# Designing an antibody Fv against a Bacillaceae DUF4325 protein

The target, a DUF4325 domain-containing protein: MERVFVKDIINSKIAVSPEKGELLYRYLENAIHKRKKTTLSFLDVNDTTTAFLNKAIGNLYNHFSSDVLNQTLTIADMDNLDKYLLSKVITRAKLDIKTNENLTKNIDEVFENE

The starting Fv: VH: QVQLQESGPGLVKPSETLSLTCTVSGFSPSDYGIHWVRQAPGKGLEWLGVIRVDGDKFYNTPFTSRLTISVDTSKNQFSLKLSSVTAADTAVYYCARREGFALGHWGQGTLVTVSS VL: EIVLTQSPDFQSVTPKEKVTITCRASQSVNNNLHWYQQKPDQSPKLLIKHASTLVSGIPSRFSGSGSGTDFTLTINSLEAEDAATYYCQQSSSVTRTFGQGTKLEIK

Modelled complex:
């Protein structure tokens, strides 16, 4: 399990724009193709937006199954509002591709336990 | 480079509205939100609320009916209004910006006294 | 609301001694616990973020430890300029809260 930081991948603490989201997406896509178990940390990142999260994380659901993502990707160091935004992003992405998965399961499966 | 500066009236009468501004430089309100914190004389720090980069606002529970936080991006200014003030609202008021999840950049603070 | 309780409220200390201040959270905040120093008539100054990460420019005599509910700020060899009030603050919830403060004075 490798721990990587959003701020390092996008070379910024500002996780607002879809352009920065694309940088993160490309990194994660490569890691998931290799089945490299990855903990993605939002440490030191400011408030994020739906625009960033859709590009970076939501788009992964267009290219990988939930089972693959749950086995390879873990999200860490998000505050509760950012987690809530991410859960909405994941739910919407899944509605474009798959039937009926509940929001609580997706939140629990991607967040790091302490 | 990052600077925050609070300004306000100094003295406010009870029952009126306290209005403050926080002028920022070295960053854009489009990239960062602002937190407001106050400190009554001789007391500890009390978090009031935040306006986030996407415009969402969150207020500490005791202040939800009296507090309004806003931003004017074109002026690089954030604003706080606290209505129906009493002597208990006498405090130094700070604006602060995040460094990670912590508050790493603070203004000098501005004292507001509520007195007849 | 997450309540942070510091101990002690006040401590009179001798220079060069090791000082320990504790902060207990009413529920887990993981590592989202931060430490600030405030000198009279000054704004708070961030010392330690995320429980244990020393902020750039802060002397190495300061350190932080802990996770979950129990946290410690340590000053390994107290200097005279460290006389101040110290606050812990959590960012685990949207509603941030501070501890009540610990005042350090020099004997």
């Amino acid at each position: 399990m490798e721990r990587v930081f959003v701020k390092d991948i996008i070379n910024s603490k500002i996780a607002v724009s879809p352009e920065k989201g694309e940088l993160l997406y490309r990194y994660l896509e490569n890691a998931i193709h290799k089945r490299k178990k990855t903990t993605l940390s939002f440490l030191d990142v400011n408030d994020t937006t739906t625009a960033f999260l859709n590009k970076a994380i939501g788009n992964l659901y267009n290219h990988f199954s939930s089972d693959v993502l749950n086995q390879t990707l873990t999200i860490a160091d998000m505050d509760n509002l950012d987690k809530y935004l991410l859960s909405k992003v994941i739910t919407r992405a899944k509605l474009d591709i798959k039937t009926n998965e509940n929001l609580t399961k997706n939140i629990d499966e991607v967040f790091e336990n302490e | 480079q990052v600077q925050l500066q609070e300004s306000g009236p100094g003295l406010v009468k009870p029952s009126e509205t306290l209005s403050l501004t926080c002028t920022v430089s070295g960053f854009s309100p489009s990239d960062y939100g602002i937190h407001w914190v106050r400190q009554a004389p001789g007391k500890g720090l009390e978090w009031l609320g935040v306006i986030r980069v996407d415009g969402d606002k969150f207020y500490n529970t005791p202040f939800t009916s009296r507090l309004t936080i806003s931003v004017d991006t074109s002026k690089n200014q954030f604003s706080l209004k606290l209505s129906s003030v009493t002597a208990a609202d006498t405090a130094v008021y700070y604006c602060a910006r995040r460094e990670g999840f912590a508050l790493g950049h603070w203004g000098q603070g501005t004292l507001v006294t509520v007195s007849s | 609301e997450i309540v942070l309780t510091q101990s002690p409220d006040f401590q009179s200390v001798t220079p060069k001694e090791k000082v320990t201040i504790t902060c207990r959270a009413s529920q887990s905040v993981n590592n989202n616990l931060h430490w600030y120093q405030q000198k009279p008539d000054q704004s708070p100054k961030l010392l330690i973020k995320h429980a244990s990460t020393l902020v750039s420019g802060i002397p190495s005599r300061f350190s932080g430890s802990g996770s979950g509910t129990d946290f410690t700020l340590t000053i390994n060899s107290l200097e005279a300029e460290d006389a101040a009030t110290y606050y812990c603050q959590q960012s685990s919830s949207v509603t941030r809260t501070f501890g009540q403060g610990t005042k350090l004075e020099i004997k």

The site combines target loop residues I14, V16, V45 to T49 and D79 with helical residues T50, A51, N80 to D82, Y84, L85 and K88. Binder residues are marked HC (heavy chain) or LC (light chain), and unmarked residues are the target's. Numbering is sequential along each chain. All structures and outcomes are computed predictions, untested by experiment. Each step mutates the baseline, the best design so far.

1. Q: The starting Fv has no reliable pose, so its contacts are unknown. Is LC N30→S a good or bad idea for predicted binding?

A: Neither, really. Predicted binding holds steady, and the baseline stays. The serine makes no lasting contact, which may explain the tie.

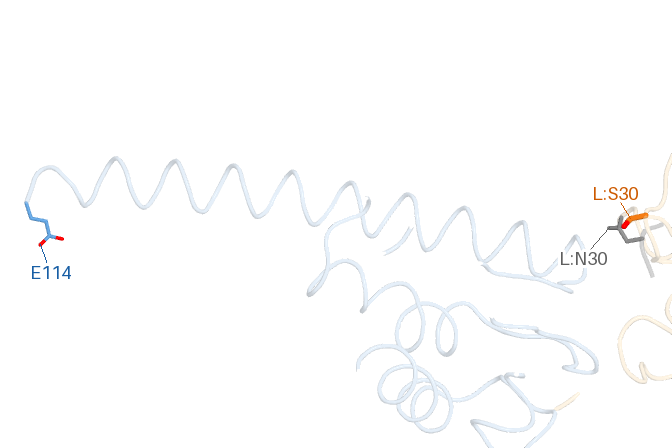
LC N30→S near target E114, with the old side chain gray, the new one orange and the target blue. The close-ups each come from a single predicted structure, whose polar contacts are dashed; some don't hold up in repeat predictions, and the text doesn't count them.

2. Q: Is HC D31→M + HC G100→L + LC H50→M predicted to bind more strongly?

A: No, it is predicted to be weaker and is dropped. The added hydrophobic side chains yield no dependable pose, leaving the cause unclear.

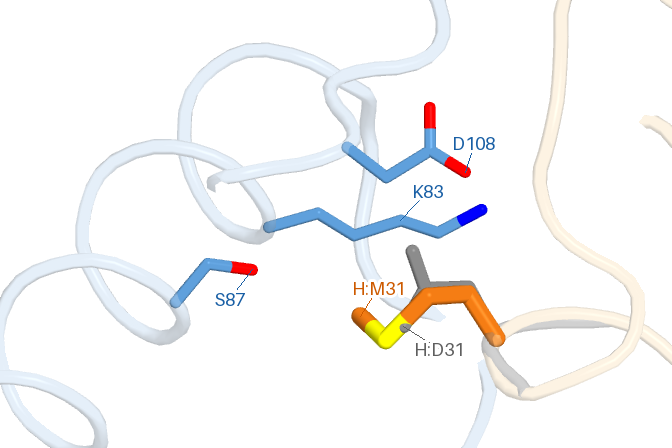
HC D31→M with target K83, S87 and D108, the old binder laid onto the new pose.

3. Q: Does HC R98→N + LC K49→S, which removes positive charges from CDR-H3 and the framework, compromise modelled binding?

A: Yes, it does, and both are discarded. Losing charge may matter at a site with several aspartates, but the pose is too uncertain to tell.

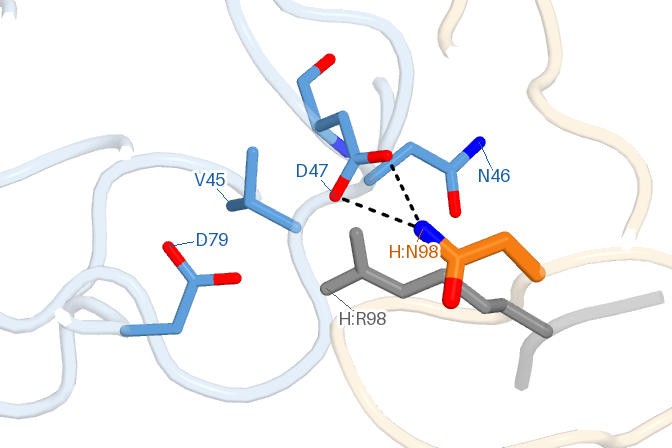
HC R98→N with target V45, N46, D47 and D79.

4. Q: Would HC R52→F + LC N30→R be expected to outcompete the baseline?

A: No, it is predicted to lose, so the baseline stands. Without a trustworthy pose, neither mutation can be blamed individually.

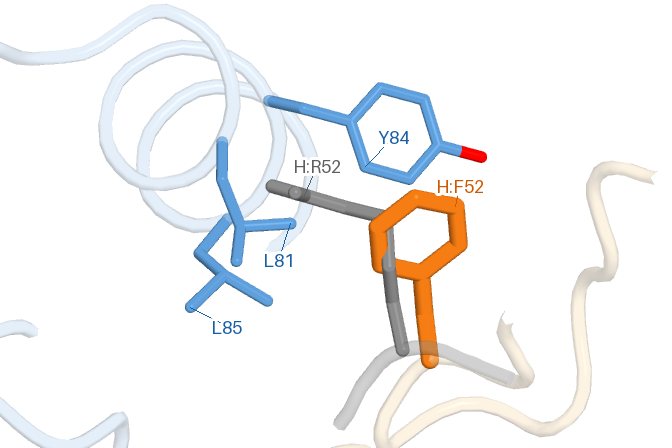
HC R52→F with target L81, Y84 and L85, the old binder overlaid on the new pose.

5. Q: Is HC R52→F + HC E99→D a good or bad idea?

A: Neither. Predicted binding is about the same, and the pair is left behind. The docking remains unresolved and offers no explanation.

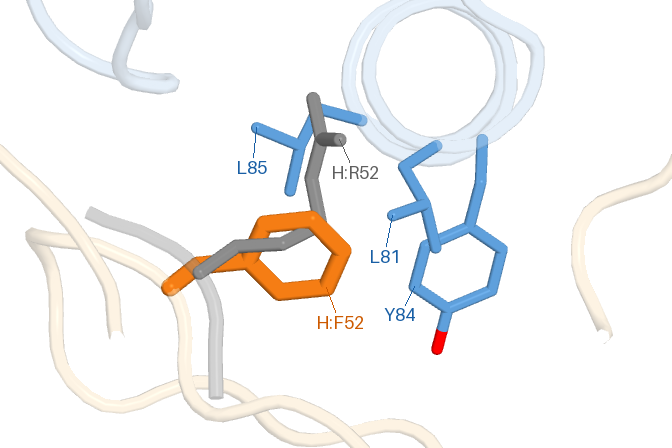
HC R52→F beside target L81, Y84 and L85, with the old binder placed on the new pose.

6. Q: HC D54→F + HC F58→D swaps an acid and an aromatic ring within CDR-H2. Is the modelled binder stronger?

A: No, it is modelled as weaker and is set aside. There are no reliable contacts to say why.

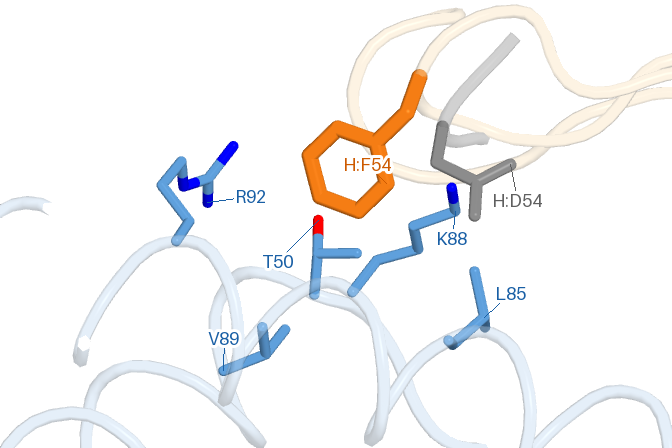
HC D54→F with target T50, L85 and K88, the old binder superimposed on the new pose.

7. Q: Does shortening two side chains, HC V53→A + HC E99→D, compromise predicted binding?

A: Yes, and the baseline is retained. The Fv's placement is still uncertain, as is the reason.

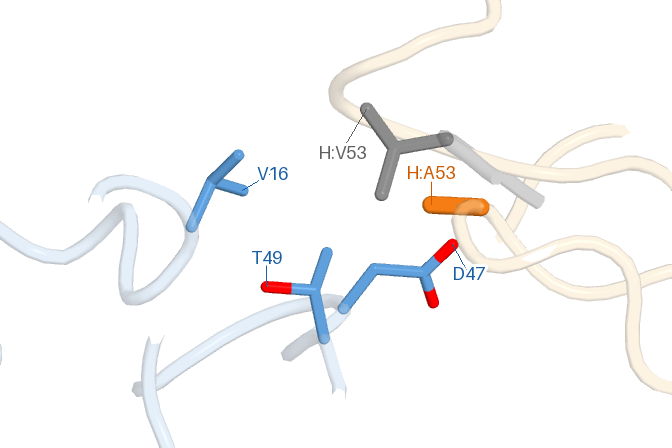
HC V53→A with target V16, D47 and T49.

8. Q: Would LC S91→T, which adds a methyl group in CDR-L3, be expected to outcompete the baseline?

A: Yes, it is predicted to win and becomes the baseline. A defined pose now appears, although the threonine only grazes N80. Its branched side chain may steady the loop, since so light a contact hardly explains the gain.

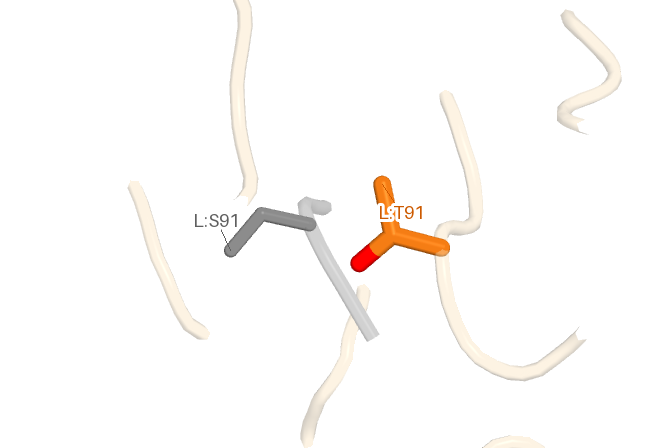
LC S91→T, with no target residue close enough to draw.

9. Q: HC V53 rests against V16 and D47, while LC S93 brushes N80. Is HC V53→L + LC S93→T a good or bad idea?

A: Bad idea; predicted binding drops, and neither is kept. The pose becomes uncertain again. Leucine may crowd the target loops, though the threonine could also be responsible.

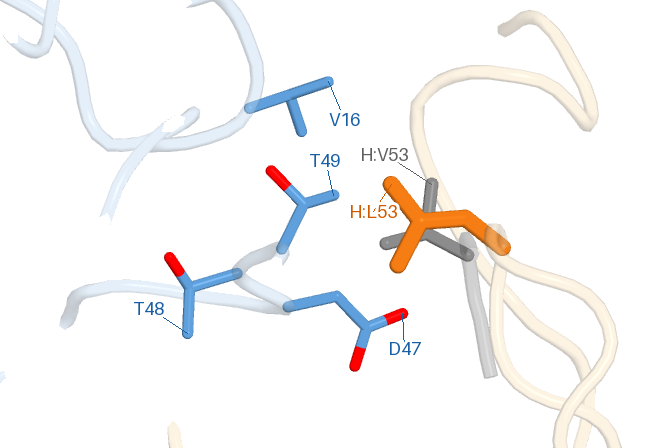
HC V53→L with target V16, D47, T48 and T49.

10. Q: HC R52 forms salt bridges with D47 and D82, hydrogen-bonds to the T48 backbone and touches L81. HC F101 lies against M78 and D79. Is HC R52→F + HC F101→S a stronger predicted binder?

A: Yes, and both carry forward. HC F52 nestles against L81, Y84 and L85, and HC S101 hydrogen-bonds to D79. HC D56 gains a salt bridge with K88, while HC F58 leaves L81. The pair plausibly matches a ring to a hydrophobic patch and a hydroxyl to an acid. HC R52→F brings no gain in steps 4 and 5, so any benefit seems to depend on context.

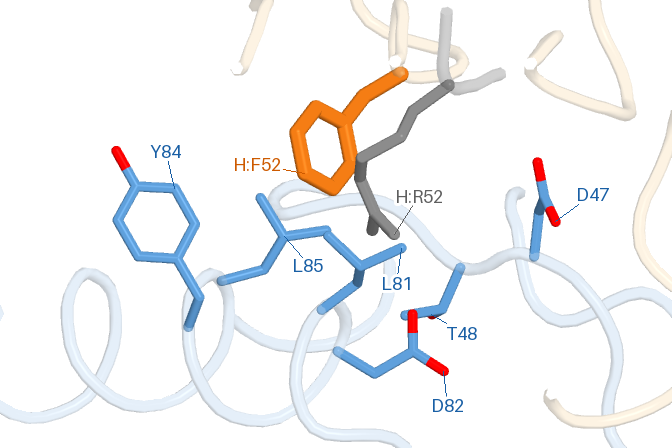
HC R52→F with target D47, L81, D82, Y84 and L85.

11. Q: HC V53 contacts V16, D47 and T49, and HC D56 pairs with K88. Does HC V53→A + HC D56→E compromise predicted binding?

A: No, it is an improvement and becomes the baseline. Alanine only skims V16 and T49, while glutamate keeps the K88 salt bridge and reaches L85. Extra reach or reduced crowding may help, but neither is isolated, and the same alanine belongs to the losing pair in step 7.

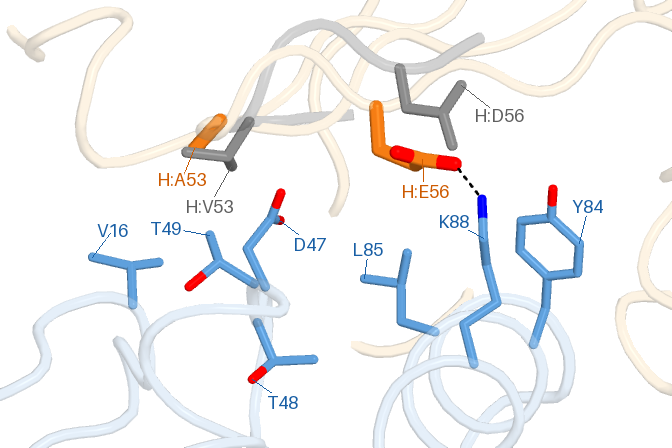
HC V53→A + HC D56→E with target V16, D47, T49, L85 and K88.

12. Q: HC S101 hydrogen-bonds to D79, while LC R96 forms a salt bridge with D79 and leans on L81. Would HC S101→H + LC R96→I be expected to outcompete the baseline?

A: No, it is predicted to lose by a wide margin and is discarded. Histidine hydrogen-bonds to D82 and the F42 and D77 backbones, and presses against M78 and D79. Isoleucine scarcely reaches L81. Losing both polar bonds to D79 probably outweighs the additions, even with new salt bridges elsewhere.

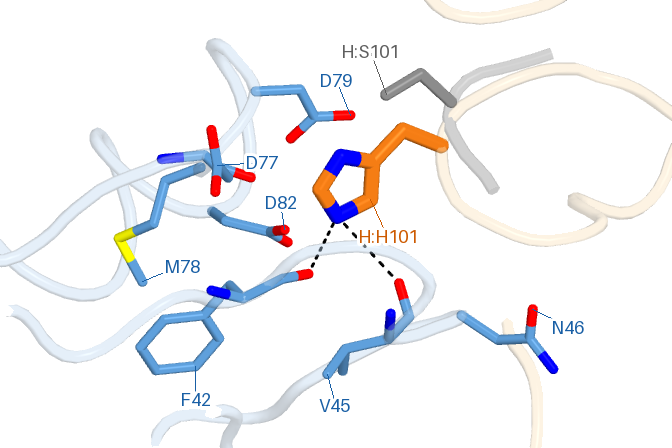
HC S101→H with target F42, D77, M78, D79 and D82.

13. Q: HC F58 sits against Y84. Is HC F58→V a good or bad idea?

A: Neither, really. Computed binding holds steady, so the baseline keeps phenylalanine. Valine touches both L81 and Y84, suggesting that a smaller hydrophobic group suffices.

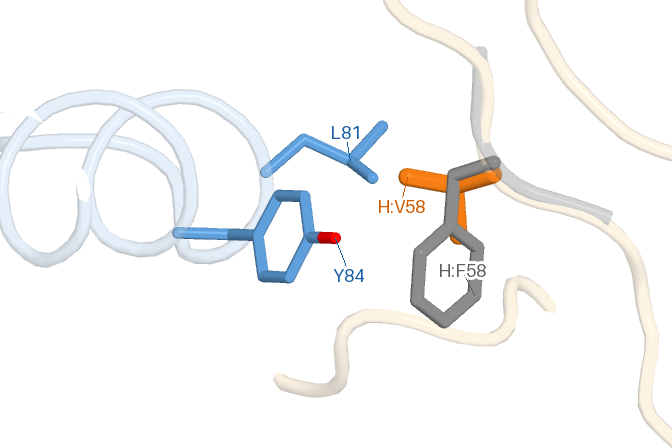
HC F58→V with target L81 and Y84.

14. Q: HC F58 meets Y84, HC A102 has no stable target contact, and the LC S92 backbone hydrogen-bonds to N80. Is HC F58→V + HC A102→P + LC S92→N predicted to bind more strongly?

A: Yes, it is predicted to be far stronger, and all three are adopted. Valine touches L81 and Y84, asparagine keeps the backbone bond, and proline has no steady partner. HC A53 settles onto V16, and HC D54 trades a hydrogen bond to T50 for one to the A51 backbone. Valine alone is neutral, so the gain seems to need at least one companion mutation. Proline might stiffen CDR-H3 in a useful shape.

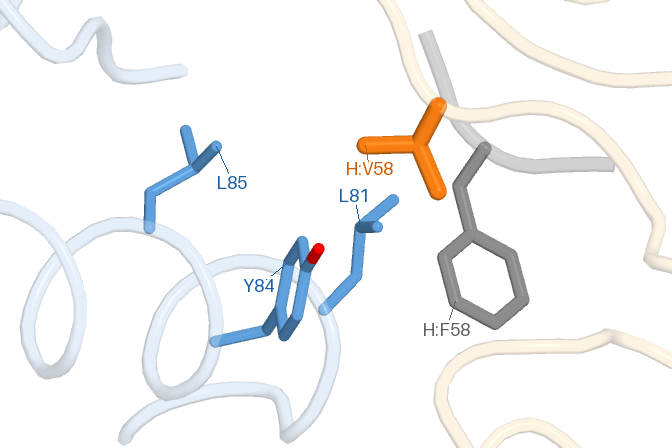
HC F58→V with target L81, Y84 and L85.

15. Q: HC D31 lies against I14. Does HC D31→M compromise modelled binding?

A: Yes, it does, so aspartate stays. Methionine only brushes I14, V16 and D47, and packing is lost between HC Y32 and N46, HC D54 and A51, and LC V94 and Y84. The longer side chain may nudge the Fv out of its fit.

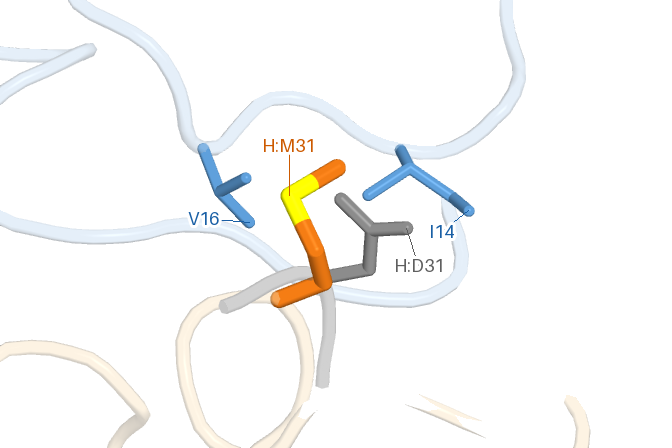
HC D31→M with target I14 and V16.

16. Q: HC S101 hydrogen-bonds to D79, LC T91 grazes it, and LC V94 rests on Y84. Would HC S101→K + LC T91→N + LC V94→T be expected to outcompete the baseline?

A: No, it is predicted to lose heavily and is dropped. Lysine touches D79 without a salt bridge, asparagine hydrogen-bonds to D79, and threonine still meets Y84. As in step 12, enlarging HC S101 removes its bond to D79. That is a plausible cause, though the LC mutations may contribute.

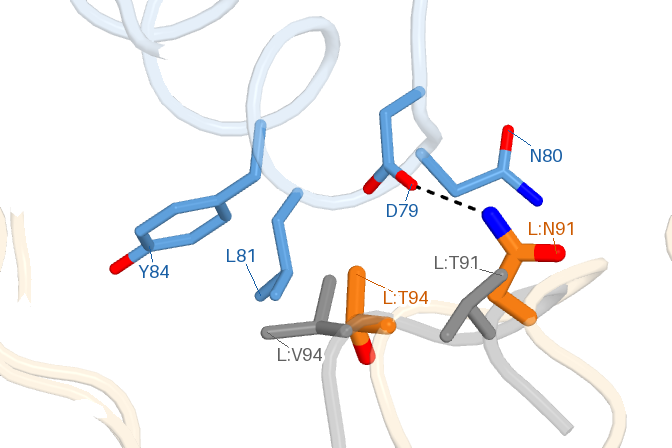
LC V94→T + LC T91→N with target D79, N80, L81 and Y84.

17. Q: Neither HC K57 nor HC G104 holds a steady target contact. Is HC K57→T + HC G104→A a good or bad idea?

A: Good idea; predicted affinity rises, and both are kept. Neither new residue engages the target steadily, but HC E99 now lies against N46, and HC G100 hydrogen-bonds with N46 backbone to backbone. The effect is probably indirect, through loop shape.

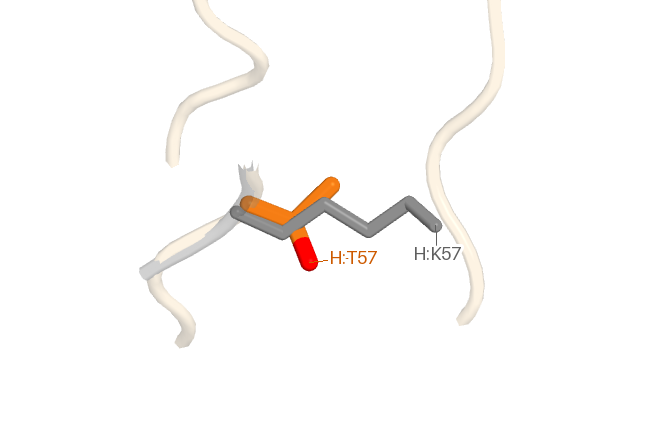
HC K57→T, with no target residue near enough to show.

The best design is the one from step 17, predicted to bind far better than the start and with a confidently modelled interface.

Its sequence: VH: QVQLQESGPGLVKPSETLSLTCTVSGFSPSDYGIHWVRQAPGKGLEWLGVIFADGETVYNTPFTSRLTISVDTSKNQFSLKLSSVTAADTAVYYCARREGSPLAHWGQGTLVTVSS VL: EIVLTQSPDFQSVTPKEKVTITCRASQSVNNNLHWYQQKPDQSPKLLIKHASTLVSGIPSRFSGSGSGTDFTLTINSLEAEDAATYYCQQTNSVTRTFGQGTKLEIK

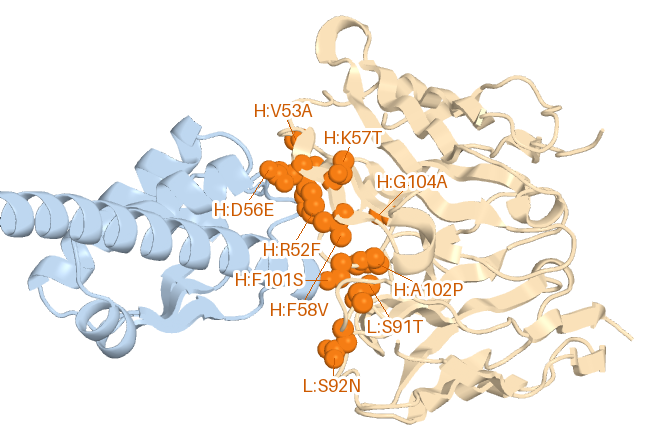
The final complex, with the target pale blue, the binder pale orange and side chains that differ from the start as orange spheres.

The predictions favor positive charge facing the target's aspartates: HC R98 bridges D47, D79 and D82, and LC R96 also pairs with D79. Beside them, the small hydroxyl side chain of HC S101 bonds to D79. The helical patch of L81, Y84 and L85 suits hydrophobic partners, here HC F52, HC V58 and LC V94, while N80 takes a backbone bond from LC N92.

Along the rest of the site, compact side chains fit: HC D31 against I14, HC A53 against V16, and HC D54 at T49 to A51. HC Y32 and the backbones of HC G33 and HC G100 hold N46 and D47. Residues with little direct contact, such as LC T91 and perhaps HC P102, may support the loops.

The predictions disfavor methionine at HC 31. On the less certain evidence of combined mutations, they also argue against enlarging HC 53 or HC 101 and against removing HC R98 or LC R96.